# Designing a minibinder for a Paenibacillus MarR regulator

The target is a MarR family winged helix-turn-helix transcriptional regulator from Paenibacillus.

Target sequence: MEKEFRPYNITRSQWIAMYYIYTHKSMTQRELAEELSIKEPSVVRLLQKLEAEGYLLRSIDDTDKRMKQIQLSDLGTQVCLKLLPIAEKFKQDTIAGISQDDLHTFESVLQRMVDNTRK

Starting binder: PPRRRRREEDDEDEALEEFYENMMDIVFAVVMELIEENKKEANADGGGGAAAAEASSKRLRRALFKFDDIFEEFFEEFRAQ

In silico complex, binder last:
């Protein structure tokens, strides 16, 4: 997947953010931070990069920039729609031949690793 | 800090970075499949497990972003060398 994102100059995290904005049609910066469970400064950096590539539109509001509605531009929407089937194919290829039991074991181990990093 | 060692160390650093990026792509794929599976199970159960499935999906998304953050910090350290 990283190689598929490269022509569009986006990272994995930026792709996830684009997908969430696409499915919600429009959302605020704070709403996106809550949905992704990351801190607002990290969301600001993601959005600045996406805007620089021409993938975002913002409503103009001088009172509070954090409350501005954001949505994908036509270009950002086209990129998102092009990457969706590619991401699905990569997922299917990656898990091919792996049982559901093994995937659930992988999930269990992954969550334990995450829990260990919180100490 | 000798930058003269770029020939072999640049190749090893590039290979290591590609390995971690591939691992993160694999984690991404598995996490997205498990989230989709949660969605299917919630629908099949007539919504009886929908809250638990969404909670599991949020936990999986948090794990994905957490690992992405960790790997990005690790690679920044490599690039600074």
């Amino acid at each position: 997947m990283e190689k598929e994102f490269r022509p569009y100059n986006i990272t994995r995290s930026q792709w996830i953010a684009m997908y969430y904005i696409y499915t919600h049609k429009s959302m605020t910066q704070r709403e996106l931070a809550e949905e992704l469970s990351i801190k607002e400064p990290s969301v600001v950096r993601l959005l600045q990069k996406l805007e620089a590539e021409g993938y975002l539109l913002r409503s103009i509001d001088d009172t509070d920039k954090r409350m501005k509605q954001i949505q994908l531009s036509d270009l950002g929407t086209q990129v998102c729609l092009k990457l969706l089937p590619i991401a699905e194919k990569f997922k299917q290829d990656t898990i091919a031949g792996i049982s559901q039991d093994d995937l659930h074991t992988f999930e269990s181990v992954l969550q334990r690793m995450v829990d260990n990093t919180r100490k | 800090p000798p930058r003269r060692r770029r020939r072999e160390e640049d190749d090893e650093d590039e290979a290591l970075e590609e390995f971690y990026e591939n691992m993160m792509d694999i984690v991404f794929a598995v996490v997205m499949e498990l989230i989709e599976e949660n969605k299917k199970e919630a629908n099949a159960d007539g919504g009886g497990g929908a809250a638990a499935a969404e909670a599991s999906s949020k936990r999986l998304r948090r794990a994905l972003f957490k690992f992405d953050d960790i790997f990005e910090e690790f690679f920044e350290e490599f690039r600074a060398q």

All structures and binding outcomes here are computed predictions, not measurements.

## Contacts along both binder helices

Problem: How do the binder mutations I26->L and R59->F affect predicted affinity?

Solution: There is no discernible predicted effect, so the starting binder remains the working design. In the first helix, L26 rests on target T94 just as isoleucine does. In the second, R59 only grazes target Q111, whereas F59 covers L110, Q111 and V114. Losses elsewhere, including the salt bridge from binder E18 to target K3, may offset that gain.

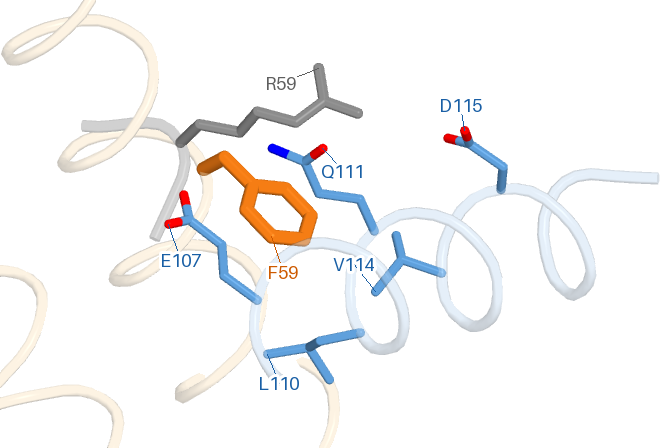
R59->F beside target L110, Q111 and V114, with the old side chain gray, the new one orange and target residues blue. Throughout, dashed lines are the polar contacts of just the one model drawn; a bond that most other predictions lack is treated as absent in the text.

Problem: Is the mutant with M24->G and D68->M an improvement over the working design?

Solution: No, it is a predicted step backward. Binder M24 lies against target R12, while binder D68 forms a salt bridge with R12 and a hydrogen bond with S13. The mutant cannot be placed reliably on the target, so its contacts offer no explanation.

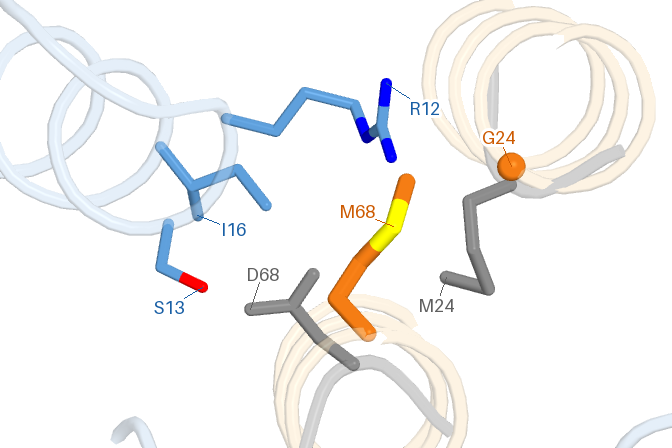
D68->M and M24->G with target R12, S13 and I16.

Problem: Do N38->Y and R61->M leave predicted affinity unchanged?

Solution: No, predicted affinity actually increases, and this mutant becomes the working design. Binder N38 has no stable contact, but Y38 lies against target H104 and E107 and hydrogen-bonds to both. On the second helix, M61 gives up arginine's hydrogen bond to target Y20 and nestles among I16, Y20, L36 and S37, a largely nonpolar patch that plausibly suits methionine. Either mutation could account for the gain.

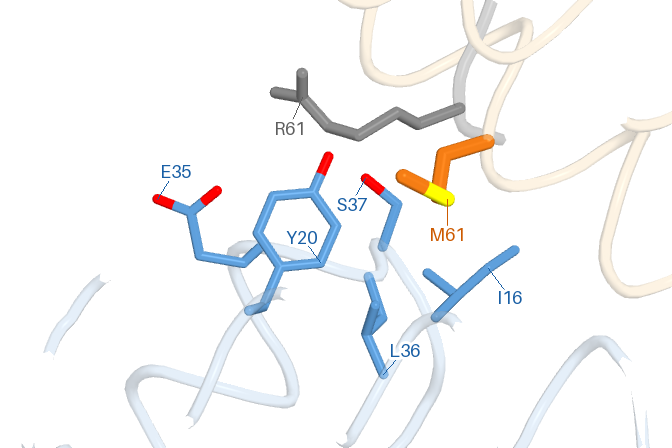
R61->M among target I16, Y20, L36 and S37.

## Around target R12 and Y20

Problem: With E21->A and M24->Q, is the binder better, worse or equivalent?

Solution: It is predicted to be worse. Binder E21 forms a salt bridge and a backbone hydrogen bond with target R12, while A21 makes no lasting contact. Q24 still touches R12, as methionine does. The lost charge pair is the likelier cause, even though alanine also removes a possible repulsion from target E2.

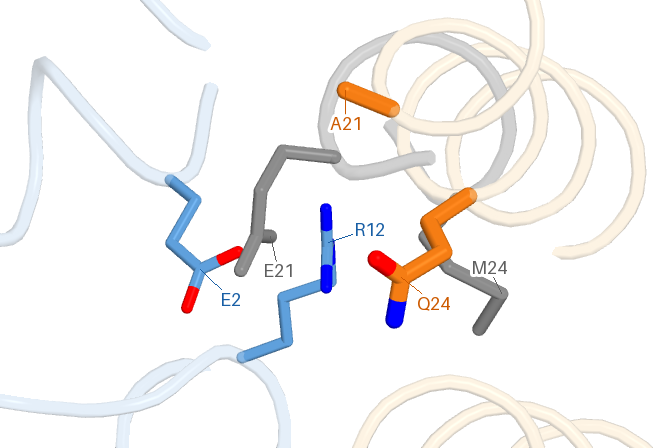
E21->A and M24->Q near target E2 and R12.

Problem: Can M61->D and D68->E be regarded as beneficial for engaging the target?

Solution: No, they are predicted to be highly detrimental. Binder D61 hydrogen-bonds to target Y20 and touches L36, but loses methionine's contacts with I16 and S37. Binder E68 trades a hydrogen bond to target S13 for a salt bridge with R12. A short, charged side chain in the nonpolar patch probably costs more than these new bonds return.

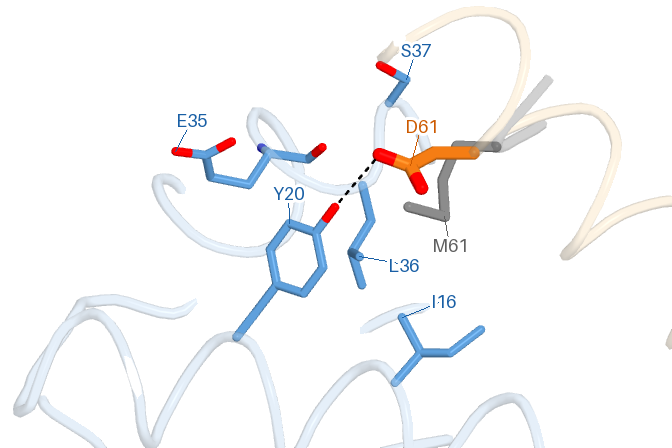
M61->D with target I16, Y20, E35, L36 and S37.

Problem: What effect do D25->F and L34->M have on affinity?

Solution: Predicted affinity decreases. Binder D25 accepts hydrogen bonds from the backbone of target M1 and E2 and pairs with R12. F25 stays in this site and reaches target F5, but its ring can make none of those polar bonds, which may explain the decline. Binder M34 keeps leucine's contacts with target L103 and E107 and adds H104.

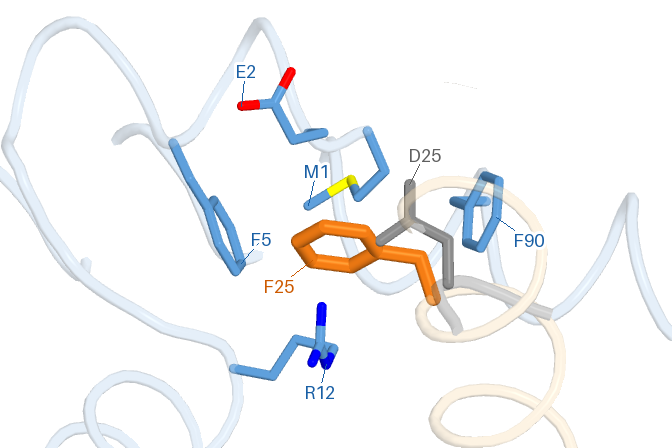
D25->F among target M1, E2, F5, R12 and F90.

Problem: Does the mutant with M32->L and I35->W improve on the working design?

Solution: No, it is predicted to bind less well. Binder position 32 shifts from target I16 to W15, A87 and K91. Where binder I35 only brushes target Y20, W35 spreads over I16, Y19 and Y20. Meanwhile, binder K39 loses target Y20 and binder M61 loses target S37, so the bulky ring may be displacing useful neighbours.

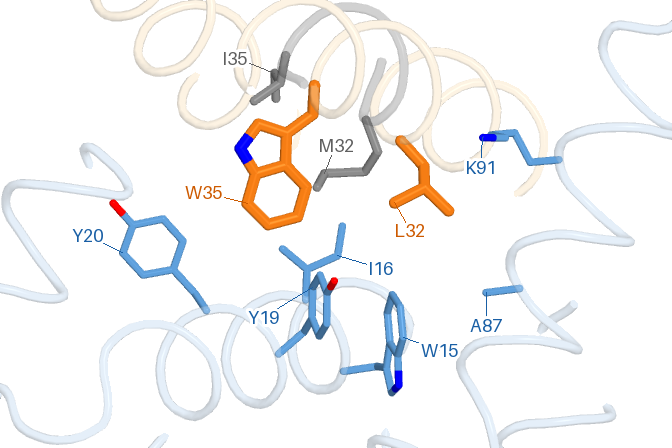
M32->L and I35->W with target W15, I16, Y19, Y20, A87 and K91.

## Target K91 and the surrounding patches

Problem: Does affinity stay the same after E33->S and F75->L?

Solution: No, it is predicted to rise, and this mutant is the new working design. Binder S33 keeps glutamate's contacts with target K91 and I95 but drops the salt bridge to K91. Binder position 75 has no consistent contact before or after. The contacts do not explain the gain, though they suggest that this salt bridge is dispensable.

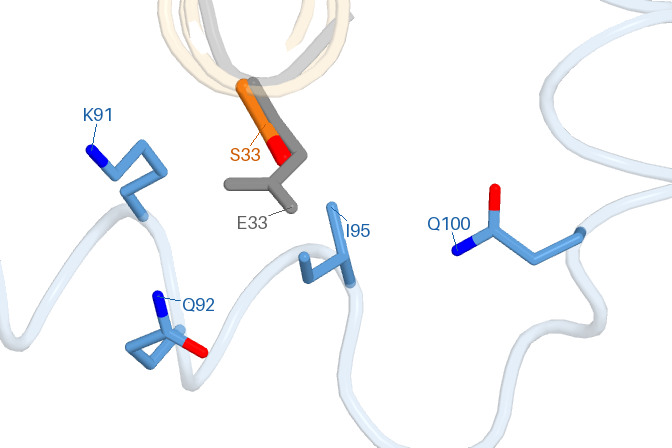
E33->S beside target K91 and I95.

Problem: Do M23->L and F28->Y make a better, worse or equivalent binder?

Solution: A worse binder is predicted. Binder position 23 makes no regular contact with either side chain. Binder Y28 keeps phenylalanine's contacts with target R12 and I16 and adds a hydrogen bond to W15, while binder M32 loses target I16. The hydroxyl may disturb the local fit, but the cause is unclear.

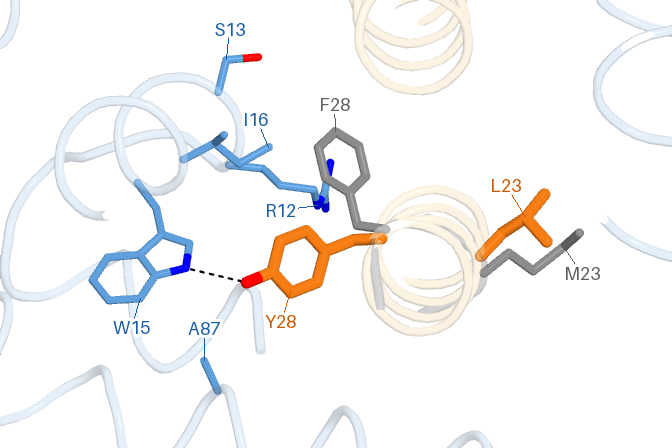
F28->Y and M23->L with target R12, W15 and I16.

Problem: Are E18->Q and M61->I beneficial for target engagement?

Solution: No, the predicted harm is large. Binder Q18 cannot form glutamate's salt bridge to target K3 and hardly reaches it. Binder I61 touches target Y20 and L36, as methionine does in the working design, though its branched shape may fit less well. The lost bridge is an uncertain culprit, since it also disappears in the neutral I26->L, R59->F mutant.

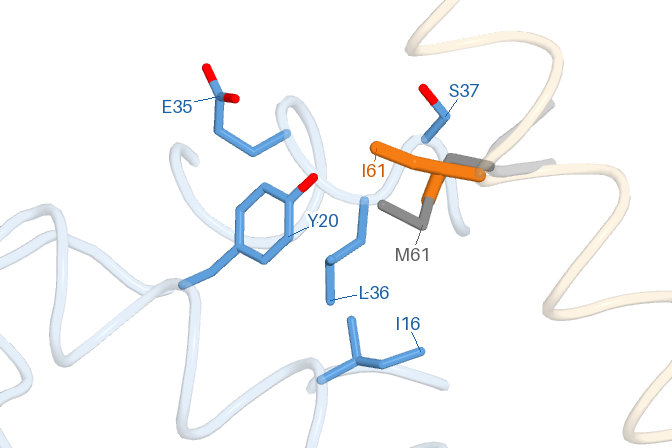
M61->I near target I16, Y20 and L36.

Problem: How does affinity respond to A29->D and S33->D?

Solution: Predicted affinity falls sharply. Binder A29 sits against target F90, K91 and T94, and D29 loses T94. Binder D33 touches target K91 and I95, as serine does. Neither aspartate forms a salt bridge with K91, so the mutant probably pays for shielding charges from water with little in return.

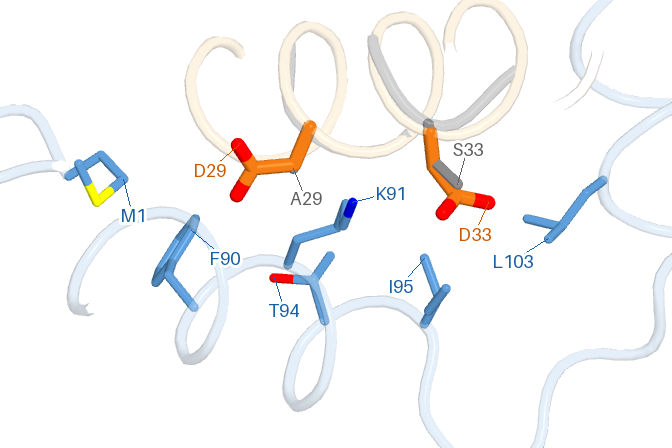
A29->D and S33->D facing target F90, K91, T94 and I95.

Problem: Is the mutant with D25->A, S33->G and F65->R an advance on the working design?

Solution: No, it is a large predicted setback. Binder A25 loses aspartate's bonds to the target's N-terminal backbone and R12. Binder G33 loses target I95 and scarcely meets K91. Binder F65 lies against target S13, L36 and I38, whereas R65 hydrogen-bonds to S13 and keeps I38 but loses L36. Each mutation removes something, so the blame cannot be assigned.

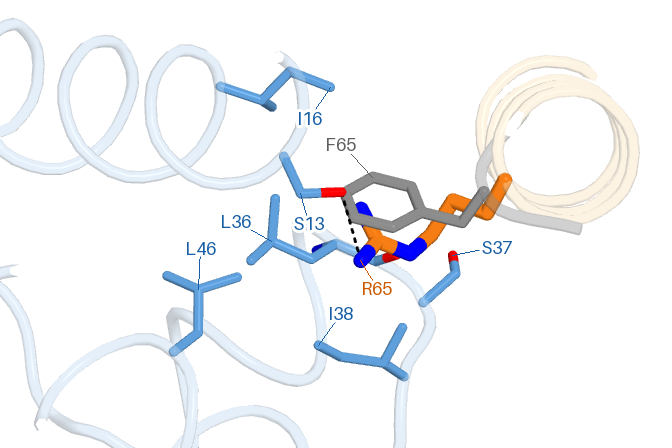
F65->R with target S13, L36 and I38.

Problem: Do D25->M and A29->Q leave affinity intact?

Solution: No, predicted affinity drops steeply. Like phenylalanine, methionine at binder position 25 reaches target F5 but forfeits the backbone hydrogen bonds and the R12 salt bridge. Binder Q29 keeps target F90 and K91 but loses T94, as D29 does. Since glutamine is neutral, size may matter here as well as charge.

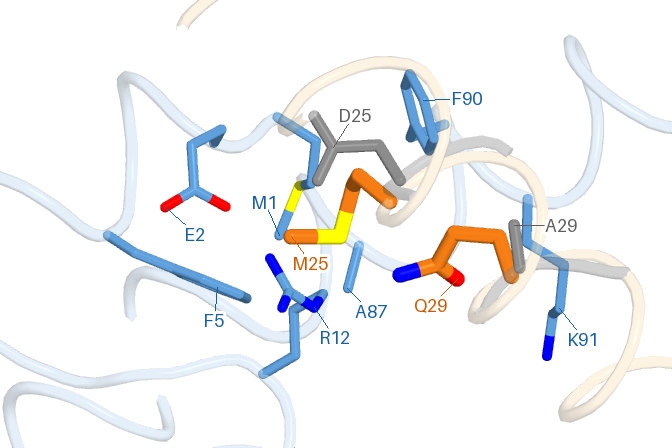
D25->M and A29->Q with target M1, E2, F5, R12, F90 and K91.

## Target V114 and the first binder helix

Problem: Is the binder with A63->D and I70->V better, worse or equivalent?

Solution: It is predicted to be equivalent, and the working design is unchanged. Binder A63 only skims target Q111 and V114, and D63 skims Q111 alone. Binder V70 loses isoleucine's contact with target T117. These contacts may contribute little, or a new salt bridge from binder R59 to target E107 may compensate.

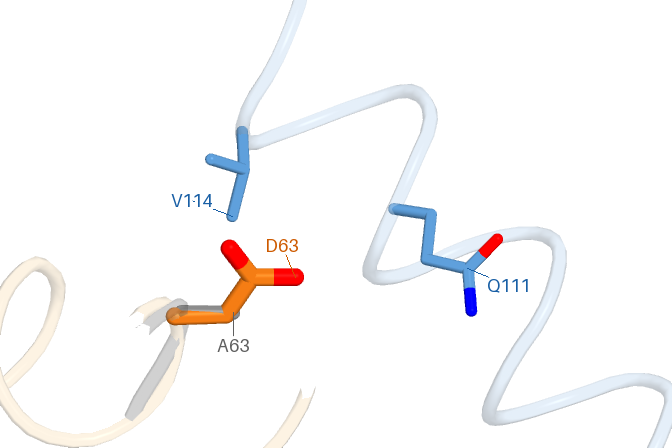
A63->D beside target Q111 and V114.

Problem: Do A29->Q, E36->W and K58->T help the binder engage the target?

Solution: No, they are predicted to be strongly detrimental. Binder Q29 again loses target T94, this time touching M1. Binder E36 pairs with target K91, despite the nearby negative E88, and W36 exchanges that bridge for contact with Y19. Binder T58 gains a backbone hydrogen bond with target S37, which lysine only grazes. The recurrence points toward position 29, although it is never changed alone.

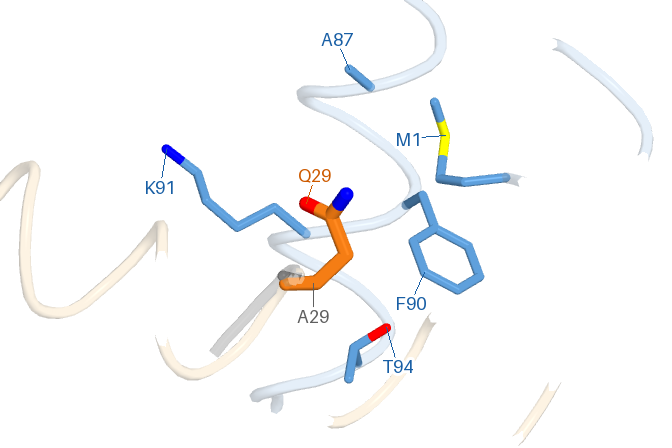
A29->Q with target M1, F90, K91 and T94.

Problem: What do E8->A, L60->A and A63->L do to affinity?

Solution: Predicted affinity increases, and this mutant becomes the working design. Binder position 8 has no steady partner either way, and A60 gives up most of leucine's contact with target E107. Binder L63 settles against target L110, Q111 and V114, a largely nonpolar surface that alanine hardly reaches. This is the likeliest source of the gain, although F59 covers the same residues in a mutant with no net benefit.

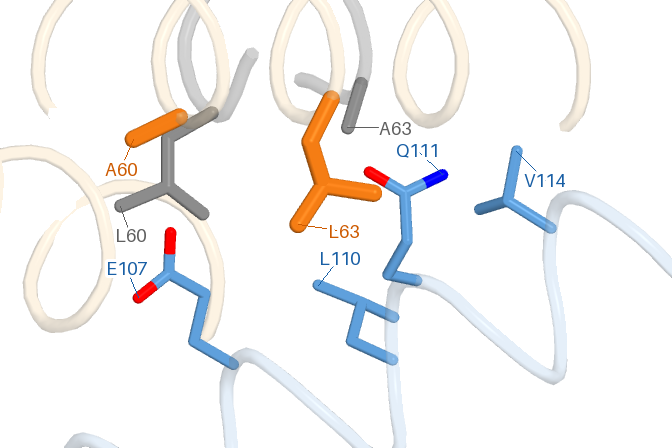
A63->L and L60->A with target E107, L110, Q111 and V114.

Problem: Is the mutant with N22->T and M24->G better than the working design?

Solution: No, it is predicted to be a step down. Binder position 22 makes no stable contact, and position 24 only brushes target R12, both before and after. However, binder E21 loses its salt bridge and backbone hydrogen bond with target R12. Glycine may loosen the helix that presents E21, which would also fit the earlier mutant containing M24->G.

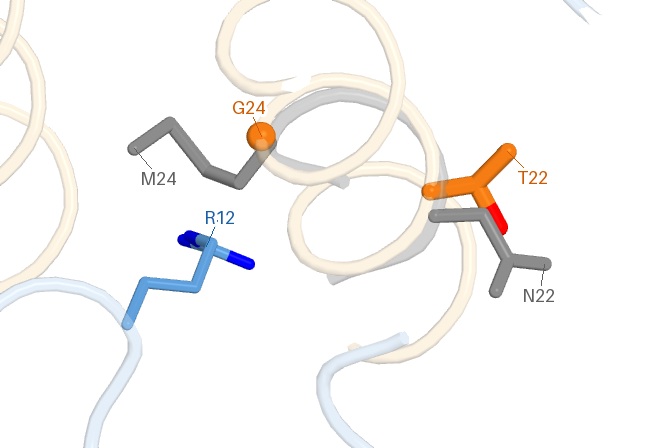
M24->G and N22->T near target R12.

## What this target wants

The best design carries E8->A, E33->S, N38->Y, L60->A, R61->M, A63->L and F75->L. It is predicted to bind far better than the starting binder, with a confidently modelled interface.

Final binder: PPRRRRRAEDDEDEALEEFYENMMDIVFAVVMSLIEEYKKEANADGGGGAAAAEASSKRAMRLLFKFDDIFEEFLEEFRAQ

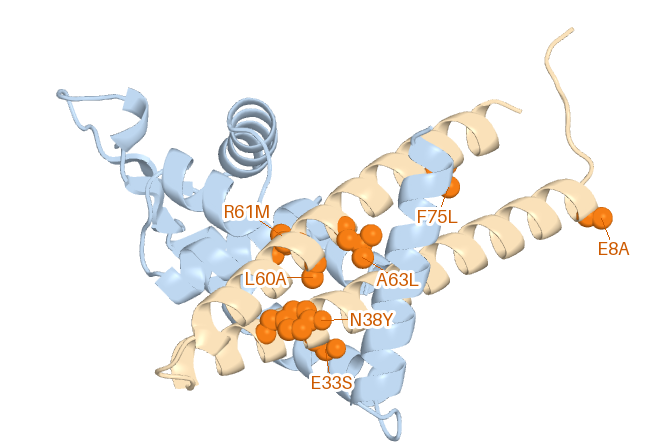
The final complex, with the target pale blue, the binder pale orange and side chains that differ from the start as orange spheres.

Because mutations always arrive in groups, the preferences at single positions are inferences. On the binder's first helix, the predictions favor acidic E21 and D25 for target R12, with D25 also holding the target's N-terminal backbone. Binder E18 and E36 add charge pairs with target K3 and K91, of less certain value. Small, uncharged A29 and S33 suit the target helix bearing F90, K91, T94 and I95. Binder F28 and M32 cover target I16, and Y38 offers a ring and hydrogen bonds to target H104 and E107.

On the binder's second helix, the predictions favor nonpolar side chains: flexible M61 against target Y20 and L36, aromatic F65 against target L36 and I38, and L63 alongside F67 against target L110 and V114.

The predictions argue against removing the acids at binder positions 21 and 25, enlarging position 29, placing aspartate or isoleucine at 61, and putting glycine at 24 or 33. Extra contact alone is no guide, since mutants with Y28, W35 or F25 touch more of the target at those positions yet are predicted to bind less well.